A nanobody against the Coriobacterium glomerans helix-turn-helix domain protein

A lysine at the end of a helix stands out in this site on the Coriobacterium glomerans helix-turn-helix domain protein, a positive charge among mostly nonpolar neighbours. The binder is a 124-residue nanobody, numbered sequentially rather than by an antibody scheme. All structures and outcomes here come from computer prediction, not measurement, and real binding may differ.

Target: MRALTSHGLGAQPNIVPTKFSLTFTETLRALMDAKGLRQVDLQSELISKAYLSKLLRGNIKEPTWRRACAMIDALGISLDEFRALQLQGGLPR

Starting binder: QVQLVESGGSLVQPGGSLRLSCAASGRTSSILVVGWFRQAPGKEREFVAAIDLVFGRANYADSAKGRFTLSRDNTKNTVYLQMNSLKPDDTAVYYCAASTSVVLSTRPESYDYWGQGTQVTVSS

In silico complex, binder last:
Amino acid sequence: MRALTSHGLGAQPNIVPTKFSLTFTETLRALMDAKGLRQVDLQSELISKAYLSKLLRGNIKEPTWRRACAMIDALGISLDEFRALQLQGGLPR
Amino acid sequence: QVQLVESGGSLVQPGGSLRLSCAASGRTSSILVVGWFRQAPGKEREFVAAIDLVFGRANYADSAKGRFTLSRDNTKNTVYLQMNSLKPDDTAVYYCAASTSVVLSTRPESYDYWGQGTQVTVSS
């Protein structure tokens, strides 16, 4: 049941832009803090110390897909759960 | 594989307090939510409370609101259920459960791992 199917301006297809409440970095930090992980725990061939420093300082706004996947794998959660946390849509205010 | 172990259940008088612990071990990195359920003799297992391990958001059953408080210590992989103002109706076996989903579900079937249970008895 979808109580919100308020009419749109003309019937738009079901294309909804993704609206993240958190940036990749904010989500990454929250998970690192919750799991007690340090930067060294995320490092790999793709993810250097220098890269992580730039990302965490905000000098890199969004990682590439390959780098995002590598960091999420190191966190030990699925891509779907990372995305859900980033959306904050599973946690009401 | 995740193992959950509850502790802290005991006999208490009405109006008393107990703190239950749920300690997780094994491959805990995928766990995002911990919930507490209880089952009294002759009744179905019912939801008590759940907490997410990332932001600390909690969901409480109506019977628990105002009396029970969830907290977590991620450094010890442990979730606590502080139970105050206990009533005879709170007598049950209390189970902790863990989920890989971010949803603070009230349904037992949404939880992937279960502890063995700890007995709480509220009686004078």
């Amino acid at each position: 049941m979808r109580a919100l199917t308020s009419h749109g301006l003309g019937a738009q297809p079901n294309i909804v832009p993704t609206k993240f409440s958190l940036t990749f970095t904010e989500t990454l930090r929250a998970l690192m803090d919750a799991k007690g992980l340090r930067q060294v725990d995320l490092q790999s061939e793709l993810i250097s110390k220098a890269y992580l420093s730039k990302l965490l300082r905000g000098n890199i706004k969004e990682p590439t897909w390959r780098r995002a996947c590598a960091m999420i794998d190191a966190l030990g959660i699925s891509l779907d759960e990372f995305r859900a946390l980033q959306l904050q849509g599973g946690l009401p205010r | 594989q995740v193992q959950l172990v509850e502790s802290g259940g005991s006999l208490v008088q009405p109006g008393g307090s107990l703190r239950l612990s749920c300690a997780a071990s094994g491959r805990t990195s995928s766990i995002l939510v911990v919930g507490w359920f209880r089952q009294a003799p002759g009744k179905e297992r019912e939801f008590v409370a759940a907490i997410d391990l990332v932001f600390g958001r909690a969901n409480y059953a109506d019977s628990a609101k105002g009396r029970f408080t969830l907290s977590r210590d991620n450094t010890k992989n442990t979730v606590y259920l502080q139970m105050n103002s206990l009533k005879p109706d709170d007598t049950a076996v209390y189970y902790c459960a863990a989920s890989t989903s971010v949803v603070l579900s009230t349904r037992p079937e949404s939880y992937d791992y279960w502890g063995q249970g700890t007995q709480v008895t509220v009686s004078s």

In the starting model, binder V54 and F55 in CDR2 cover a hydrophobic patch formed by target L22, A30, L31 and L85. The binder's backbone hydrogen-bonds to target K35 from CDR1 and to target E81 from CDR3. Every mutation below is in the binder and is made on the running best, initially this starting sequence.

Introduced into the binder, S101Y and V102I give a predicted affinity that is compromised. In CDR3, S101 only grazes target E81, while V102 hydrogen-bonds to it through the backbone and rests on target L85. Both replacements add bulk and may crowd the target helix, but the mutant has no reliable pose in which to check this.

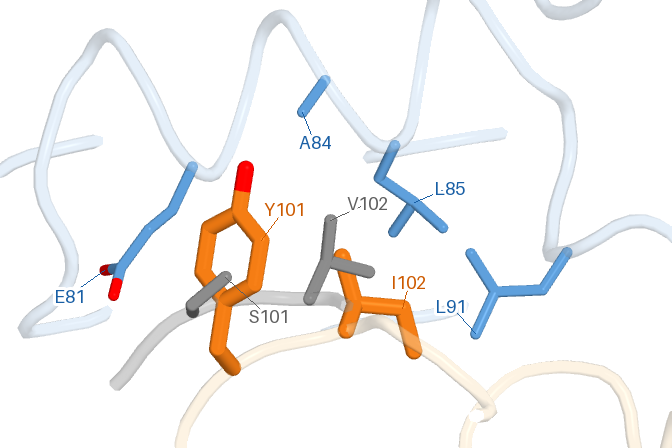
V102I and S101Y near target E81, A84 and L85, with old side chains in gray, new ones in orange and target residues in blue. In every panel, a dashed line is a polar contact in that particular model; the text counts only contacts that most of the models share.

Judged against the running best, L32Y and V102Y confer diminished predicted binding. L32 in CDR1 and V102 in CDR3 both lie against target E81. Two large aromatic rings may not fit so close together, although the model cannot place this design with confidence.

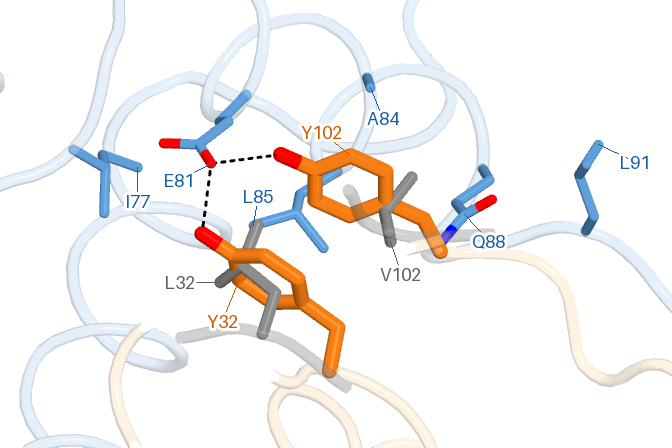
V102Y and L32Y beside target I77, E81, L85 and Q88.

In silico, V54L and R57M should lower affinity for the target. In CDR2, V54 nestles among target A30, L31 and L85, and R57 leans on target L91. Leucine reaches further than valine and methionine removes a charge, but with the pose uncertain, neither can be singled out.

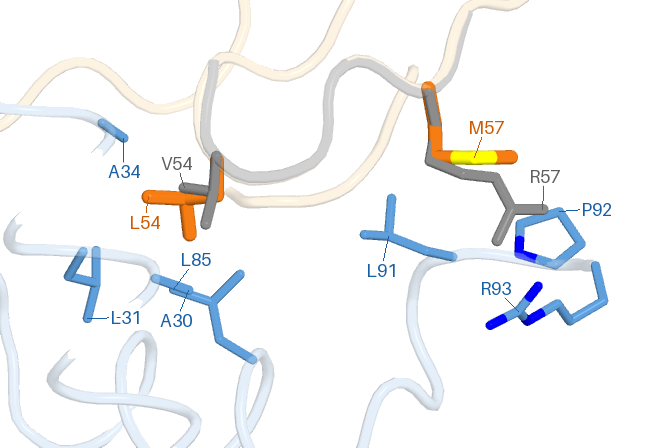
R57M and V54L, overlaid on the earlier pose, with target A30, L31, L85 and L91.

Together, L32V, R57K and T100S give a computed affinity that is reduced. Each trims a side chain while keeping its character: L32 against target E81, R57 against target L91, and T100 of CDR3 at the fringe of E81. The mutant's placement is unreliable, so lost packing is only a possible cause.

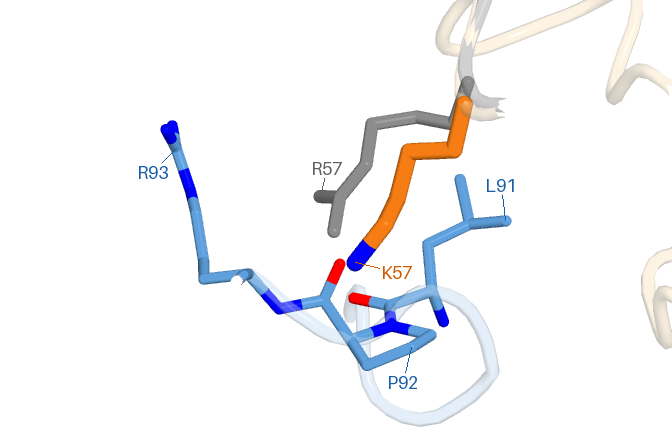
R57K, overlaid on the earlier pose, near target L91, P92 and R93.

Against the running best, D52V and R57V confer weaker predicted binding. D52 in CDR2 has no lasting contact with the target, whereas R57 reaches target L91. The valines remove two opposite charges and may be too short to offer much in return, though no dependable pose emerges.

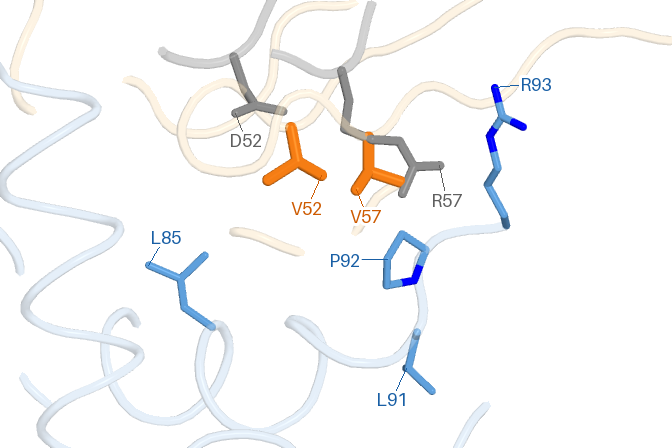
R57V and D52V with target L85, L91, P92 and R93.

In silico, S30D and D52T should lower affinity. S30 in CDR1 skims target K35, G76 and I77, and D52 makes no steady contact. An aspartate might seem a natural partner for the lysine, but this design has no confident placement, and the contacts leave the loss unexplained.

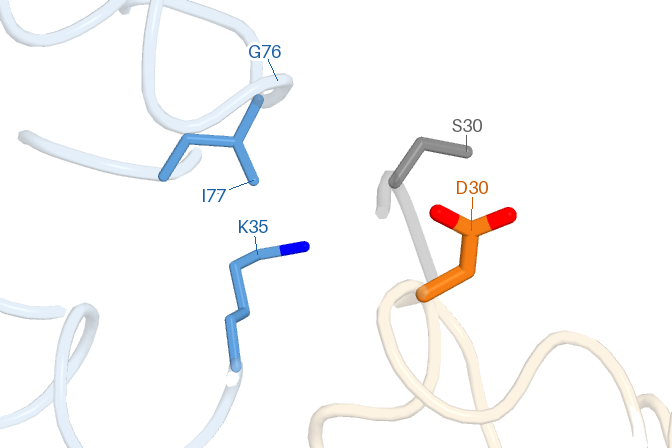
S30D beside target K35, G76 and I77.

Introduced into the binder, S29L and V102A give a predicted affinity that is improved. L29 in CDR1 keeps the serine's backbone hydrogen bond to target K35 and adds packing against K35 and L37, plausibly because a lysine's long hydrocarbon stem suits a nonpolar partner. A102 retains the bond to target E81 and the contact with L85 despite its smaller size. Nearby, binder I31 gains a backbone bond to K35, and binder L32 now meets target I77 and L85, suggesting a closer overall fit. Both mutations enter the running best.

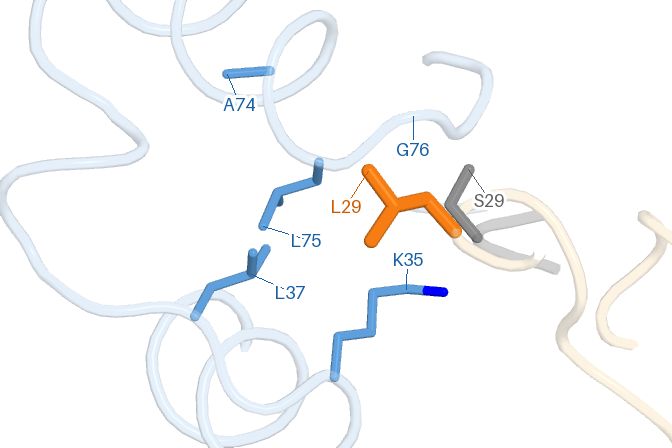
S29L with target K35, L37, L75 and G76.

Judged against the running best, D52Q and R57I confer greatly improved predicted binding. D52 only brushes target Q88, whereas the longer, neutral Q52 hydrogen-bonds to it and lies on target L85. I57 gives up the arginine's bonds to the backbone of target Q88 and L91, and its packing on L91, to rest on Q88 instead. Binder V54 also picks up target A34, and the A102 backbone bonds to Q88. Since valines at both positions fare worse on the starting sequence, removing the charges is probably not enough, and reach and shape seem to matter. The pair is carried forward.

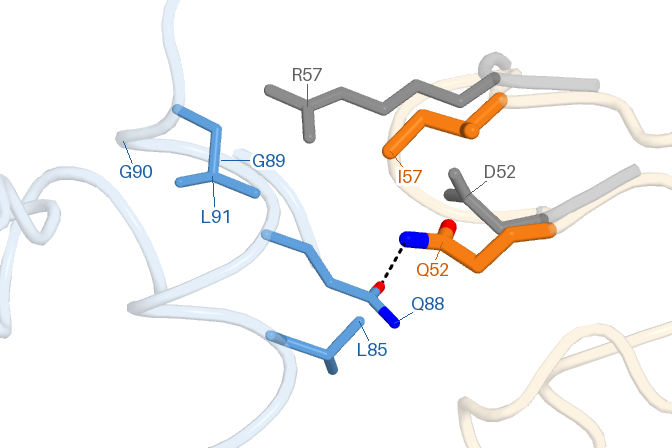
R57I and D52Q around target L85, Q88 and L91.

In silico, F55M and S101G should lower affinity sharply. M55 touches the same target residues as F55, namely L22, A30, L85 and G89, and G101 stays as marginal to target E81 as the serine. Binder I31, however, loses its backbone bond to target K35. A flexible methionine may fill the patch less well than a flat ring, or glycine may loosen CDR3.

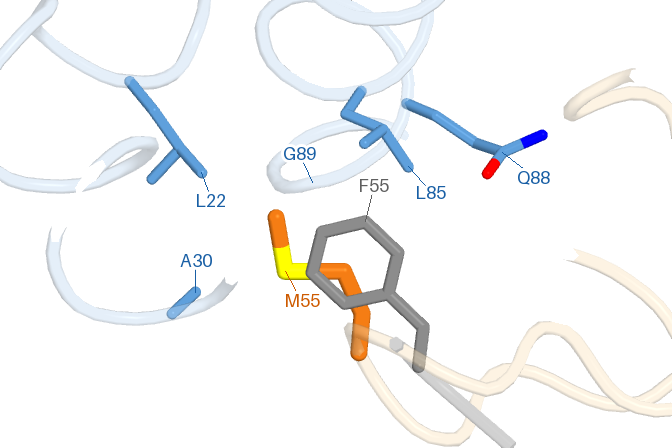
F55M among target L22, A30, L85 and G89.

In combination, I31E, T100N and S101Y give a modelled affinity that is severely compromised. I31 binds target K35 through its backbone, while T100 and S101 sit at the edge of target E81. The charge on E31 brings no evident reward from the nearby lysine, but the pose is too uncertain to assign the loss to any one mutation.

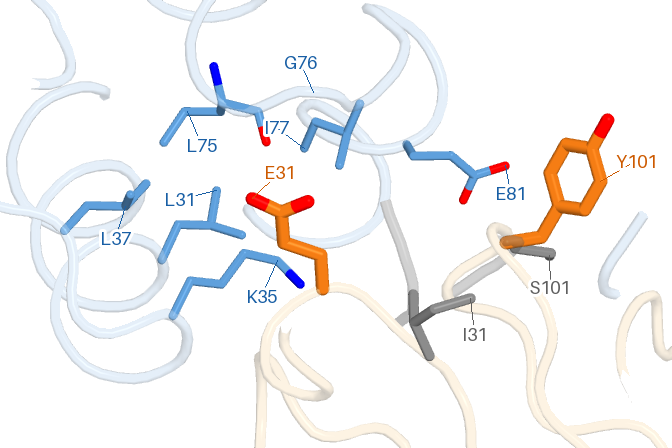
S101Y and I31E, overlaid on the earlier pose, near target K35, I77 and E81.

Relative to the running best, L29S, T100K and A102F confer much weaker predicted binding, and the model finds no convincing pose. Serine removes the leucine that lies on target K35 and L37, and lysine adds a positive charge near target E81. Phenylalanine puts a ring where the binder's backbone approaches target E81 and Q88, so crowding there may compound the lost packing.

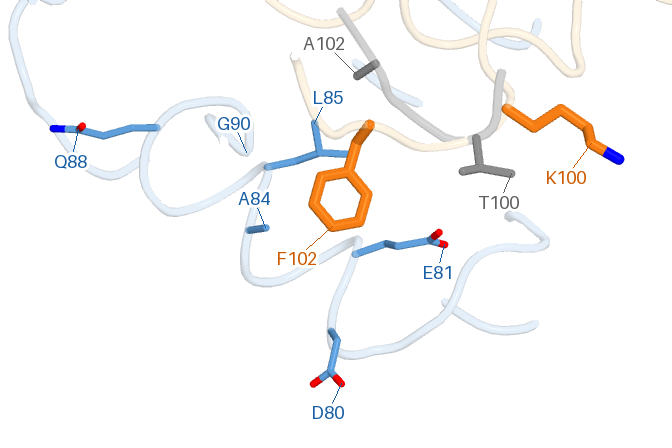
A102F and T100K beside target E81, A84, L85 and Q88.

In silico, L29V and L32M should lower affinity substantially. L29 covers target K35 and L37, and L32 spans target I77, E81 and L85. Both replacements are still hydrophobic, which suggests that leucine's shape matters at one or both positions, though the mutant cannot be placed reliably.

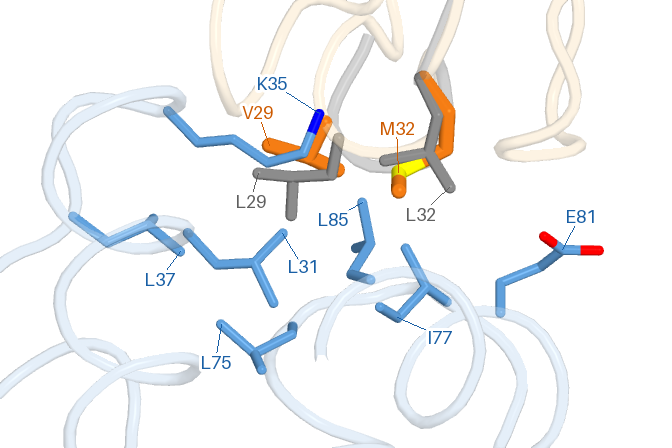
L29V and L32M, overlaid on the earlier pose, with target K35, L37, I77 and L85.

Introduced into the binder, V34M, A58T and V103D give a predicted affinity that is improved. These positions lie in CDR1, CDR2 and CDR3 respectively, and none holds a steady contact with the target before or after. The contacts do not explain the gain, which could be an indirect effect on loop shape. All three join the running best.

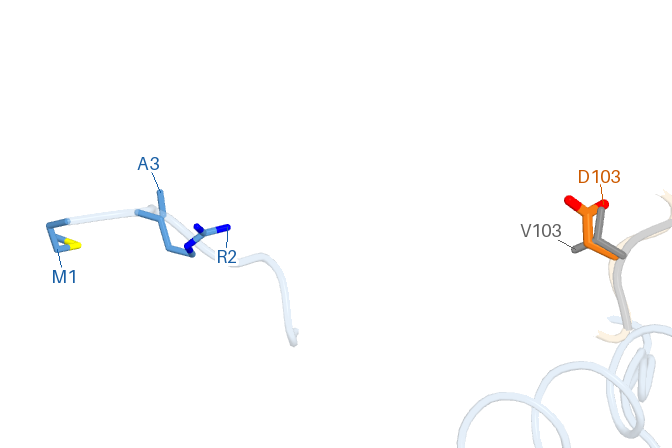
V103D with target M1, R2 and A3.

Judged against the running best, V54A and T100P confer greatly diminished predicted binding. V54 fits against target A30, L31, A34 and L85, all of which A54 merely grazes, probably leaving a gap in the hydrophobic patch. P100 remains peripheral to target E81, though proline could distort CDR3. A backbone bond that the running best makes from binder T28 in CDR1 to target K35 is also lost.

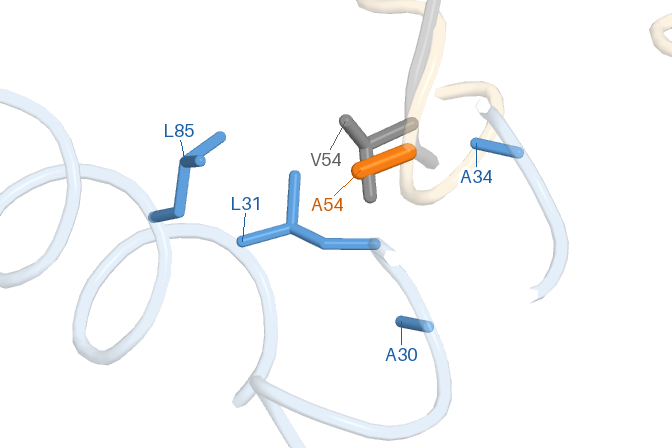
V54A facing target A30, L31, A34 and L85.

In silico, I31L and A102L should lower affinity markedly. L31 of the binder keeps its backbone bond to target K35. L102 lies against target E81, A84 and L85 but loses the alanine's backbone bonds to E81 and Q88. Although binder F55 gains contact with Q88, binder L32 leaves L85 and T28 loses its bond to K35. The larger side chain at 102 seems to prop the binder away from the helix.

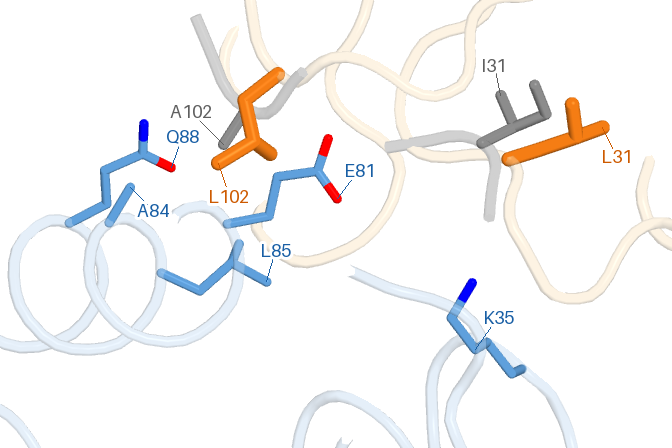
A102L and I31L with target K35, E81, L85 and Q88.

Together, T28D and L32V give a computed affinity that is strongly reduced. T28 hydrogen-bonds to target K35 through its backbone, whereas D28 holds no steady contact despite its complementary charge. V32 no longer packs against target E81 and only skims I77 and L85, presumably because it lacks leucine's reach.

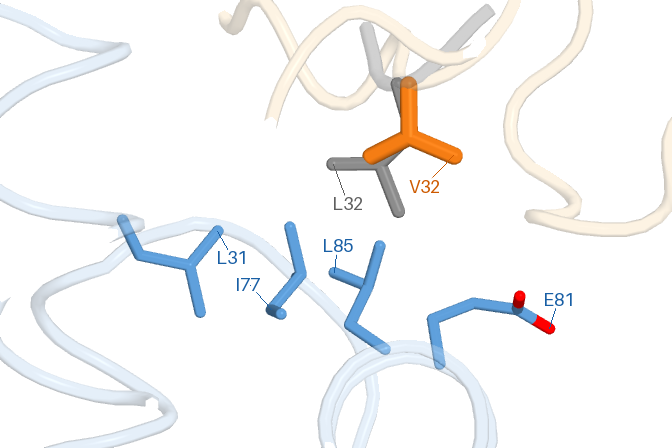
L32V beside target I77, E81 and L85.

The best design overall carries S29L, V34M, D52Q, R57I, A58T, V102A and V103D. It is predicted to bind far better than the starting sequence, with a confidently modelled interface.

Final binder: QVQLVESGGSLVQPGGSLRLSCAASGRTLSILVMGWFRQAPGKEREFVAAIQLVFGITNYADSAKGRFTLSRDNTKNTVYLQMNSLKPDDTAVYYCAASTSADLSTRPESYDYWGQGTQVTVSS

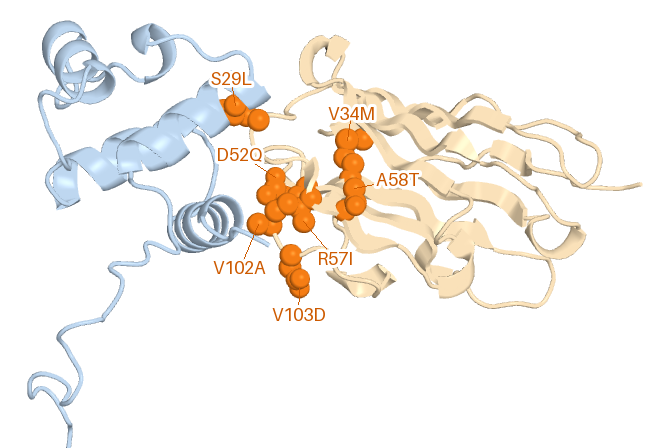
The final complex, with the target in pale blue, the binder in pale orange and side chains that differ from the start as orange spheres.

The predictions favor a binder that covers this target's nonpolar surface closely and meets K35 and E81 with backbone hydrogen bonds. Because mutations always come in groups, each preference is an inference. In CDR1, the backbone at 28, 29 and 31 holds target K35. Leucine suits position 29, lying on target K35, L37, L75 and G76, and also position 32, on target I77, E81 and L85. In CDR2, the predictions favor a compact valine at 54 and an aromatic ring at 55 over the patch around target A30 and L85, with neutral Q52 and hydrophobic I57 engaging target Q88. Framework N74 rests on target A34. In CDR3, a small residue at 102 appears to let the backbone reach target E81 and Q88.

The predictions disfavor designs with anything larger than valine at 102, with a replacement for L32, V54 or F55, or with a shorter side chain in place of L29. Acidic residues at 28, 30 or 31 also appear only in designs predicted to bind less well, despite the neighbouring lysine.